The starting design was a 64-residue minibinder, mostly helical, that laid a single strand alongside a strand of its target, a pollen Ole e 1 allergen and extensin family protein from Mesangiospermae.

Target sequence: MESSRSKVLIVLYLTTITSLMVKGVRGWTGEIHGRVICDVCADSSVGPEDHVLEGAEVAVLCITKSGEVLNYQAFTDSMGIYRVAETMPEIDRWDACLARPISSFHEHCTRQGEGNSGLKFRYNHPSGYSHAVRPFVYRPTNVPTYCL

Starting design: SLIDKVLSDDAPDYMDYFEHKLRAEGKKKEGSATRVTVETLLKQLEEFKKWRKKNPGFEKLLSQ

Predicted starting complex, target first:
Amino acid sequence: MESSRSKVLIVLYLTTITSLMVKGVRGWTGEIHGRVICDVCADSSVGPEDHVLEGAEVAVLCITKSGEVLNYQAFTDSMGIYRVAETMPEIDRWDACLARPISSFHEHCTRQGEGNSGLKFRYNHPSGYSHAVRPFVYRPTNVPTYCL
Amino acid sequence: SLIDKVLSDDAPDYMDYFEHKLRAEGKKKEGSATRVTVETLLKQLEEFKKWRKKNPGFEKLLSQ
Repeated sequence: MESSRSKVLIVLYLTTITSLMVKGVRGWTGEIHGRVICDVCADSSVGPEDHVLEGAEVAVLCITKSGEVLNYQAFTDSMGIYRVAETMPEIDRWDACLARPISSFHEHCTRQGEGNSGLKFRYNHPSGYSHAVRPFVYRPTNVPTYCL
Repeated sequence: SLIDKVLSDDAPDYMDYFEHKLRAEGKKKEGSATRVTVETLLKQLEEFKKWRKKNPGFEKLLSQ
């Protein structure tokens, strides 16, 4: 058996493929982030009673340049910030996205505010950029008595 | 345009419905995107639109 010759051919084949892949494929990294907040007194202005919403669910739907549709799930952290990140070949990068609020899961702040139908945007940023989405706003079904 | 079709009203709702089904069936991997081709999505949207007209309360079903 000529295993040494076969190993040389395999190594040459693999090194050639690796070199071609590096030259022909550029990696790309993208990120999307935003905030989710509670407008407690439903007055549309920033007030001392307003706060971030931890654990709120956001869906981000993206179409790629290669004809894929990706639906991401994200939840806000303790700062009320959600993030979606991906690494992919640049030819497959995000082309356009839609970010939508799904649920706040907060006991008293579950009514989606006006303008929360979702935010569409093109993704034209270079690798390593993080796109900021305008905040999503929730309001309580019943305004607390201390707001009246 | 193709972007307008994918980011229109019906496609995001279909993806949410599809993801809800995957979670209910235990088939959704945590932390990974749900993926379809644009071609497959557009085929499924025609059936989804018919289904929605016959099931106007599907948003209530998703809220469980």

Binder residues Thr34 and Val36 paired through backbone hydrogen bonds with the target's Asn71 and Val69. Beside this seam, the binder's Ile3, Val6, Leu7 and Met15 covered a largely nonpolar target surface that included Leu61, Ile63 and Ala96. All structures and binding effects described here, however plausible, were computed rather than measured. Each round made one change to the parent, meaning the best design up to that point.

## Round 1: E19S

Glu19, in the binder's second helix, formed a hydrogen bond with the target's Asn71. Upon E19S, the complex was predicted to form far more readily, and the variant became the parent.

Ser19 hydrogen-bonded to target Glu57 and lay against Ile102. Binder Met15 left target Asn71 and gained Ala59, Val60 and Leu98, although binder Pro12 and Val38 each gave up a contact. The shorter side chain probably let the helix settle differently, seating the methionine on nonpolar surface.

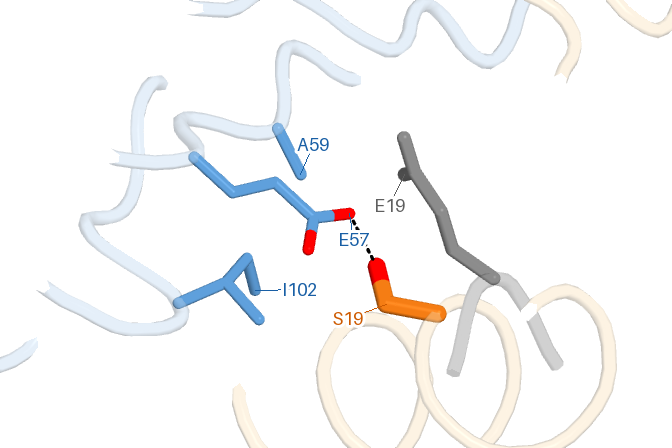
E19S with the old binder laid onto the new pose, showing the old side chain in gray, the new in orange, and target Glu57, Ala59 and Ile102 in blue. Dashes in these pictures mark polar contacts in a single prediction; the description keeps to bonds found in a majority of the models.

## Round 2: E30F

Glu30, in a binder loop, rested against the target's Phe75. Relative to the parent, E30F was predicted to bind worse, and it was dropped. Phe30 met the same ring and found no further partner. Pairing two aromatic residues thus brought no advantage, though the contacts did not explain the loss.

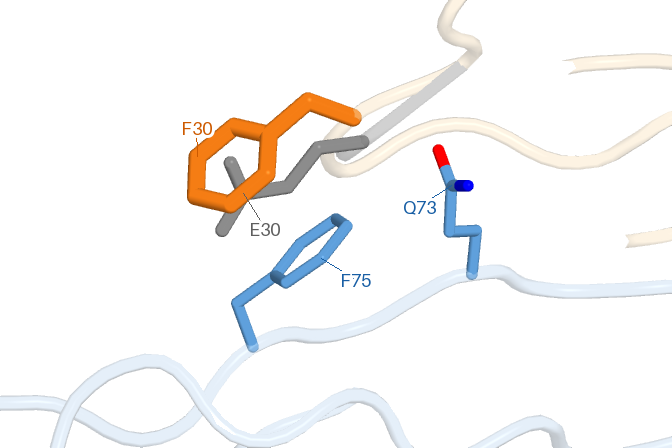
E30F with target Gln73 and Phe75.

## Round 3: R23V

Arg23, in the binder's second helix, made a salt bridge with target Glu57 and leaned on Phe105. Applied to the parent, R23V disfavored binding in the model and was set aside.

Val23 held no lasting contact with the target. Binder Lys28 took up a salt bridge with Glu57, among other shifts, but these apparently did not replace a long side chain that reached both an acid and an aromatic ring.

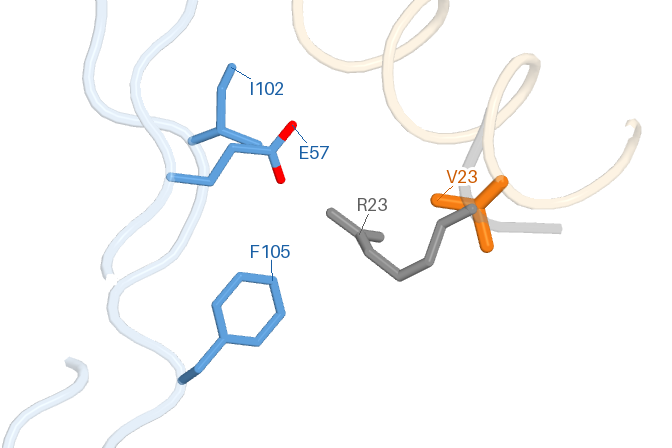
R23V with target Glu57, Ile102 and Phe105.

## Round 4: A33F

Ala33, on the binder's strand, sat against the target's Leu70 and Tyr72. Predicted affinity after A33F stood below that of the parent, so alanine stayed. Phe33 kept Tyr72 but lost Leu70, and a new backbone hydrogen bond from binder Gly31 to target Gln73 did not compensate. The ring was probably too large to lie against both neighbors.

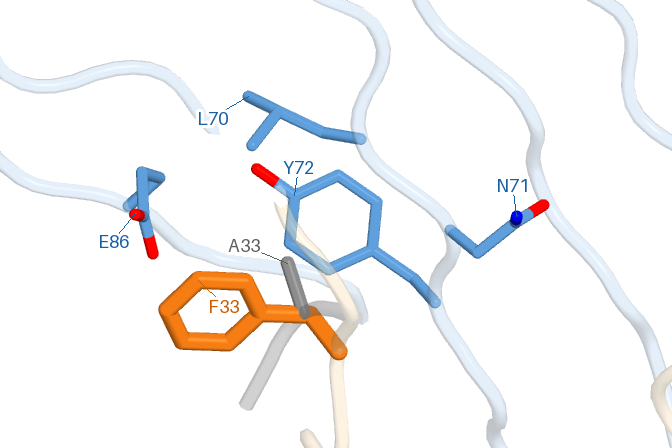
A33F with target Leu70, Asn71, Tyr72 and Glu86.

## Round 5: L7D

Leu7, in the loop after the binder's first helix, contacted target Leu61, Ala96, Cys97 and Lys120, and its backbone hydrogen-bonded to that lysine. Upon L7D, the complex was predicted to form far less readily, and leucine was retained.

Asp7 touched only Lys120, while binder Ile3 and Val6 lost target Arg122 and Val69, respectively. A carboxylate is costly to strip of water, and it probably could not occupy this nonpolar patch even with a lysine nearby.

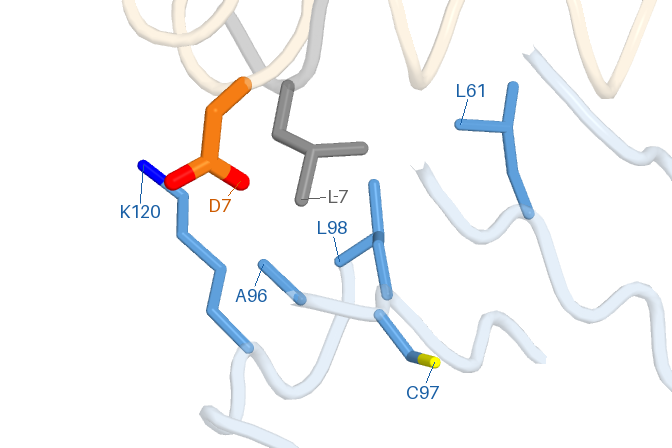
L7D with target Leu61, Ala96, Cys97, Leu98 and Lys120.

## Round 6: L22M

Leu22, in the binder's second helix, only grazed the target's Gln73. The L22M variant was expected to bind about as well as the parent, which remained in place. Met22 found no steady partner, suggesting that the marginal contact had contributed little.

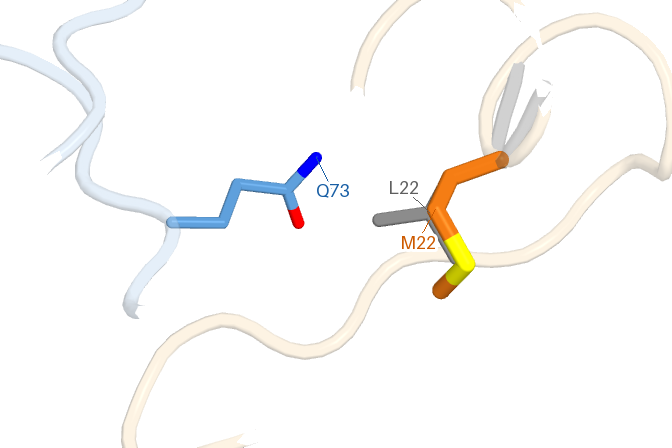
L22M with target Gln73.

## Round 7: L2I

Leu2, in the binder's first helix, lay against the target's Ile63. Applied to the parent, L2I was computed to be essentially neutral and was not adopted. Ile2 only brushed Ile63, but binder Ile3 and Val38 both gained contact with that residue, so neighbors may have made up the difference.

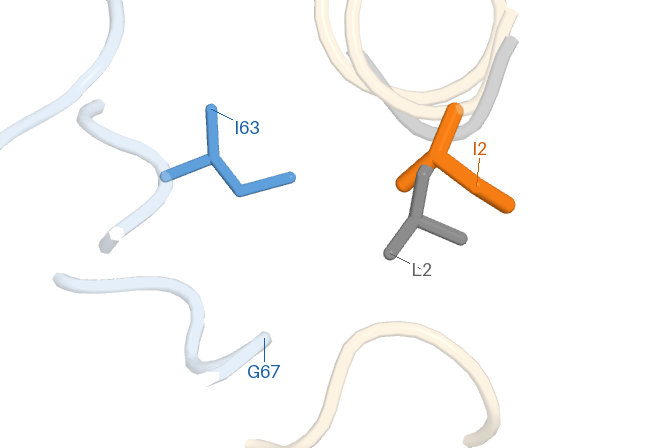
L2I with target Ile63 and Gly67.

## Round 8: S19F

The binder's Ser19 had a hydrogen bond to target Glu57 and a contact with Ile102. Modelled affinity after S19F stood below that of the parent, and serine was kept.

Phe19 spread across target Ala59, Asn71, Gln73 and Ile102 without the hydrogen bond. Touching more residues did not mean fitting better, and the ring probably crowded a confined, partly polar site.

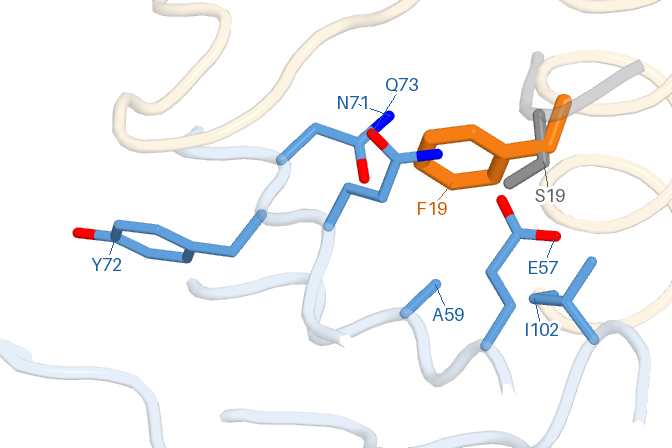
S19F with target Glu57, Ala59, Asn71, Tyr72, Gln73 and Ile102.

## Round 9: S19L

The same binder serine, beside target Glu57 and Ile102, was next replaced with an aliphatic residue. Upon S19L, the complex was predicted to form less readily, leaving the parent unchanged.

Leu19 met target Gln73 and Ile102, but binder Arg23, Lys29 and Ala33 lost their respective contacts with target Phe105, Gln73 and Leu70. Glutamate, phenylalanine and leucine had all fared worse than serine, which suggested a site suited to a small polar group.

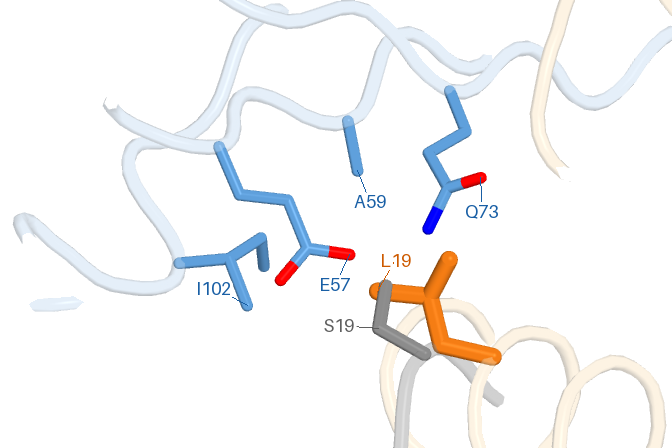
S19L with target Glu57, Ala59, Gln73 and Ile102.

## Round 10: F18L

Phe18, in the binder's second helix, rested on the target's Asn71. Relative to the parent, F18L was predicted to bind much the same, and it was not carried forward.

Leu18 preserved the contact, so an aromatic ring seemed unnecessary. Among other adjustments, binder Ser19 lost its hydrogen bond to target Glu57 while binder Val38 regained a backbone bond to target Gly67, perhaps an even trade.

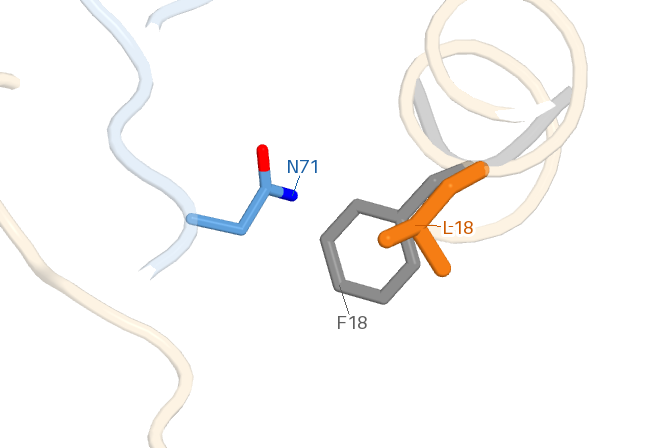
F18L with target Asn71.

## Round 11: Y14E

Tyr14, also in the binder's second helix, made only glancing contact with target Asn71. Applied to the parent, Y14E strongly disfavored predicted binding and was discarded.

Glu14 had no stable target contact, and binder Leu22 gained one with target Gln73. Neither explained so large a loss. The tyrosine may have supported the binder's own fold, or the added negative charge may have been unfavorable.

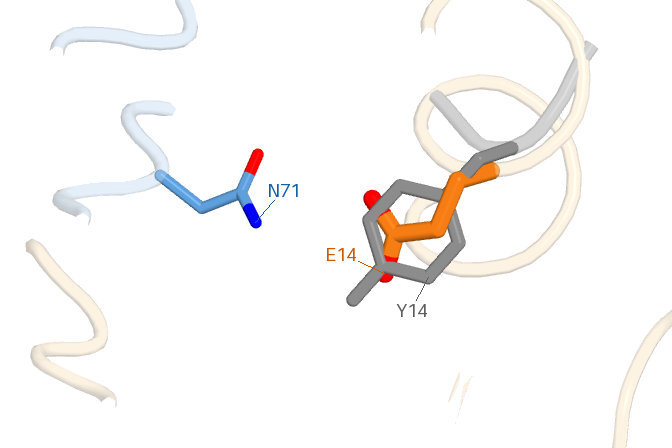
Y14E with target Asn71.

## Round 12: L2G

This change removed the side chain with which binder Leu2 touched target Ile63. Computed affinity after L2G stood roughly level with that of the parent, which was retained.

Gly2 scarcely reached Ile63, but binder Ile3 picked up that contact and binder Val6 gained target Leu61. As with isoleucine, the rest of the helix appeared able to cover for position 2.

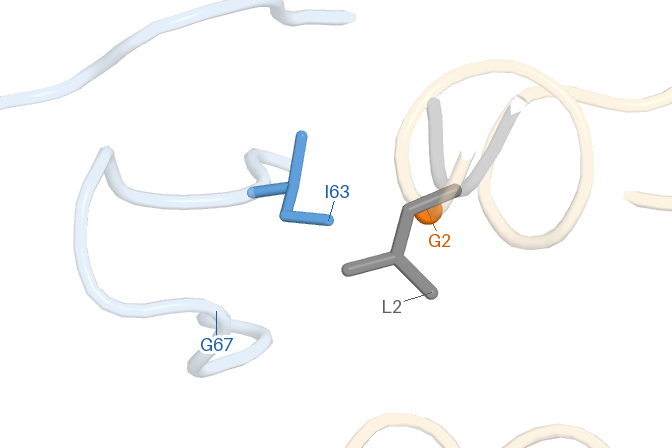
L2G with target Ile63 and Gly67.

## Round 13: R35N

Arg35, on the binder's strand, lay across target Glu68 and Leu70, forming a salt bridge with the glutamate. Upon R35N, the complex was expected to form less readily, so arginine stayed. Asn35 kept only Leu70. Its shorter, uncharged side chain could not make the salt bridge, which was the likeliest cause.

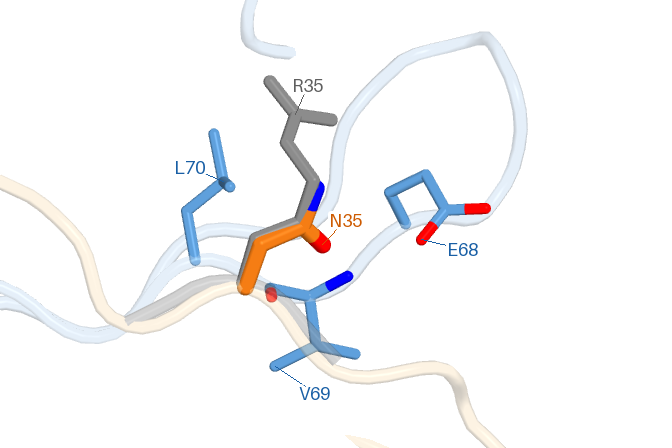
R35N with target Glu68, Val69 and Leu70.

## Round 14: T34L

Thr34 joined the binder's strand to target Asn71 by backbone hydrogen bonding. Relative to the parent, T34L bound worse in the prediction and was rejected.

Leu34 maintained the pairing, and the only contact lost was between binder Ile3 and target Arg122, so the interface offered little explanation. Threonine branches at its beta carbon, a shape that favors strands, and leucine may have supported that conformation less well.

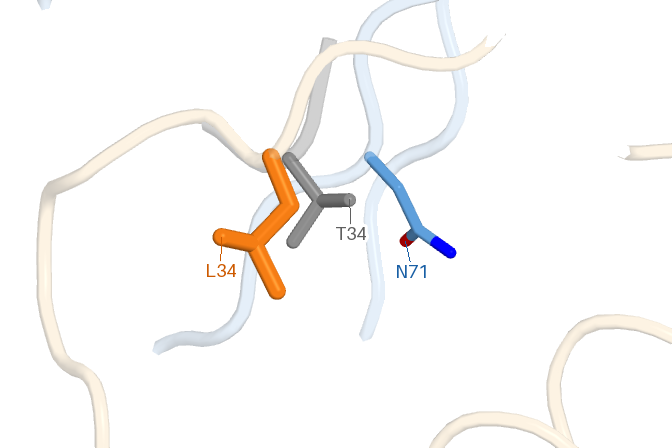
T34L with target Asn71.

## Round 15: Q64I

Gln64, at the binder's C-terminus, lightly touched the target's Ser103. Applied to the parent, Q64I was about neutral for modelled binding and was not kept. Ile64 skimmed target Ser103 and Phe105, probably burying too little surface for its nonpolar character to matter.

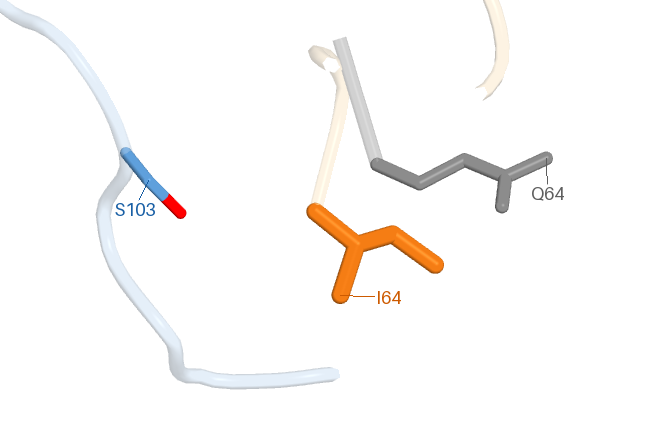
Q64I with target Ser103.

## Round 16: A33V

Ala33 still presented its methyl group from the binder's strand to target Leu70 and Tyr72. Predicted affinity after A33V stood above that of the parent, and the change was carried forward.

Val33 kept both contacts. Target Gln73 gained a hydrogen bond from binder Ser19, which left target Glu57, and traded binder Lys29 for Leu22. Valine probably filled the space better than alanine without the bulk of phenylalanine, and its branching may also have steadied the strand.

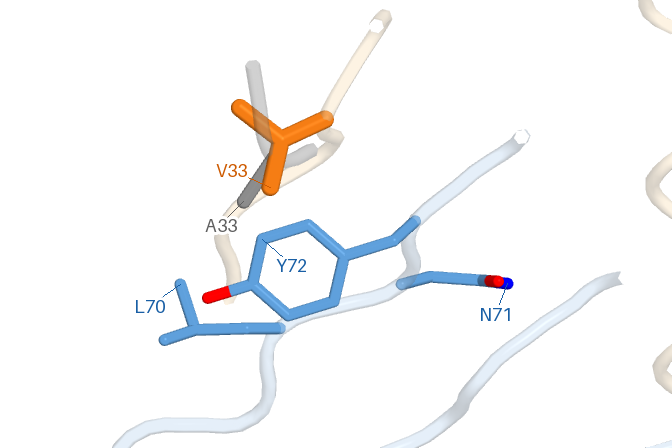
A33V with target Leu70, Asn71 and Tyr72.

## Round 17: D16V

Asp16, in the binder's second helix, lay against target Arg100 and formed a salt bridge with it. Upon D16V, the complex was predicted to form more readily, and this variant became the parent.

Val16 contacted both Arg100 and target Ile102, while binder Pro12 lost its hold on Arg100 and binder Val38 left target Val69. Exposed salt bridges often yield little because water competes for both charges, and the added nonpolar packing plausibly outweighed these losses.

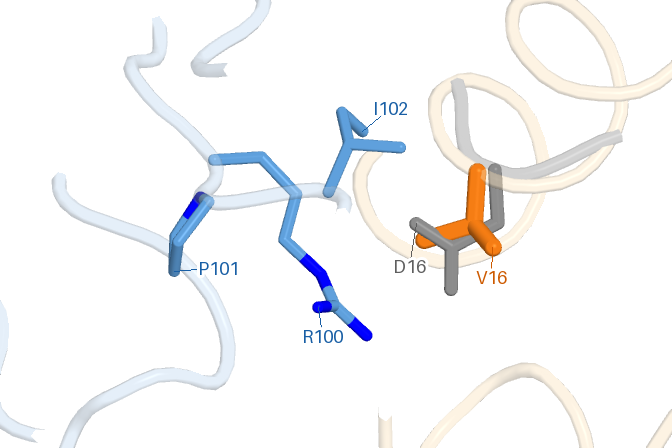
D16V with target Arg100, Pro101 and Ile102.

## The resulting design

The best design combined E19S, A33V and D16V. It was predicted to bind far better than the start, with a confidently modelled interface.

Final design: SLIDKVLSDDAPDYMVYFSHKLRAEGKKKEGSVTRVTVETLLKQLEEFKKWRKKNPGFEKLLSQ

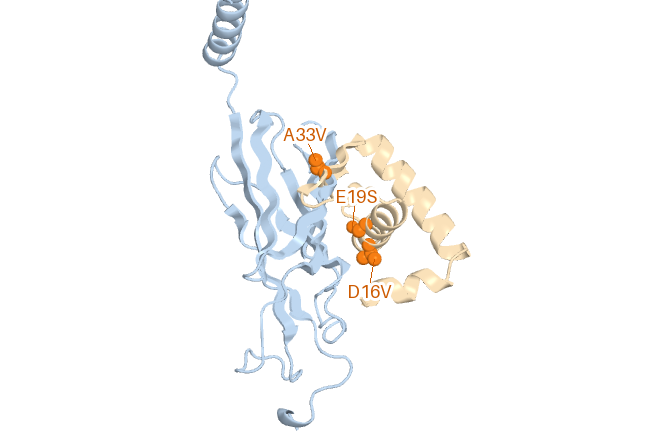
The whole final complex, with the target pale blue, the binder pale orange and the side chains that differ from the start as orange spheres.

The predictions favored a binder that paired its strand, residues 31 to 36, with the backbone of target Val69, Asn71 and Gln73. Along that strand they preferred a modest branched residue at 33, threonine over leucine at 34, and arginine over asparagine at 35, although the Arg35 salt bridge was absent from the final model.

Beside the strand, binder Ile3, Val6, Leu7 and Met15 carried the nonpolar interface. The second helix did best with valine at 16 against target Ile102, a small polar residue at 19, and a long arginine at 23 reaching target Phe105. Binder positions 2, 18, 22 and 64 tolerated the changes tried.

The predictions weighed against an acid at binder position 7, bulk at 19, and phenylalanine at 30 or 33. They also strongly favored Tyr14 over glutamate, even though that binder residue hardly met the target.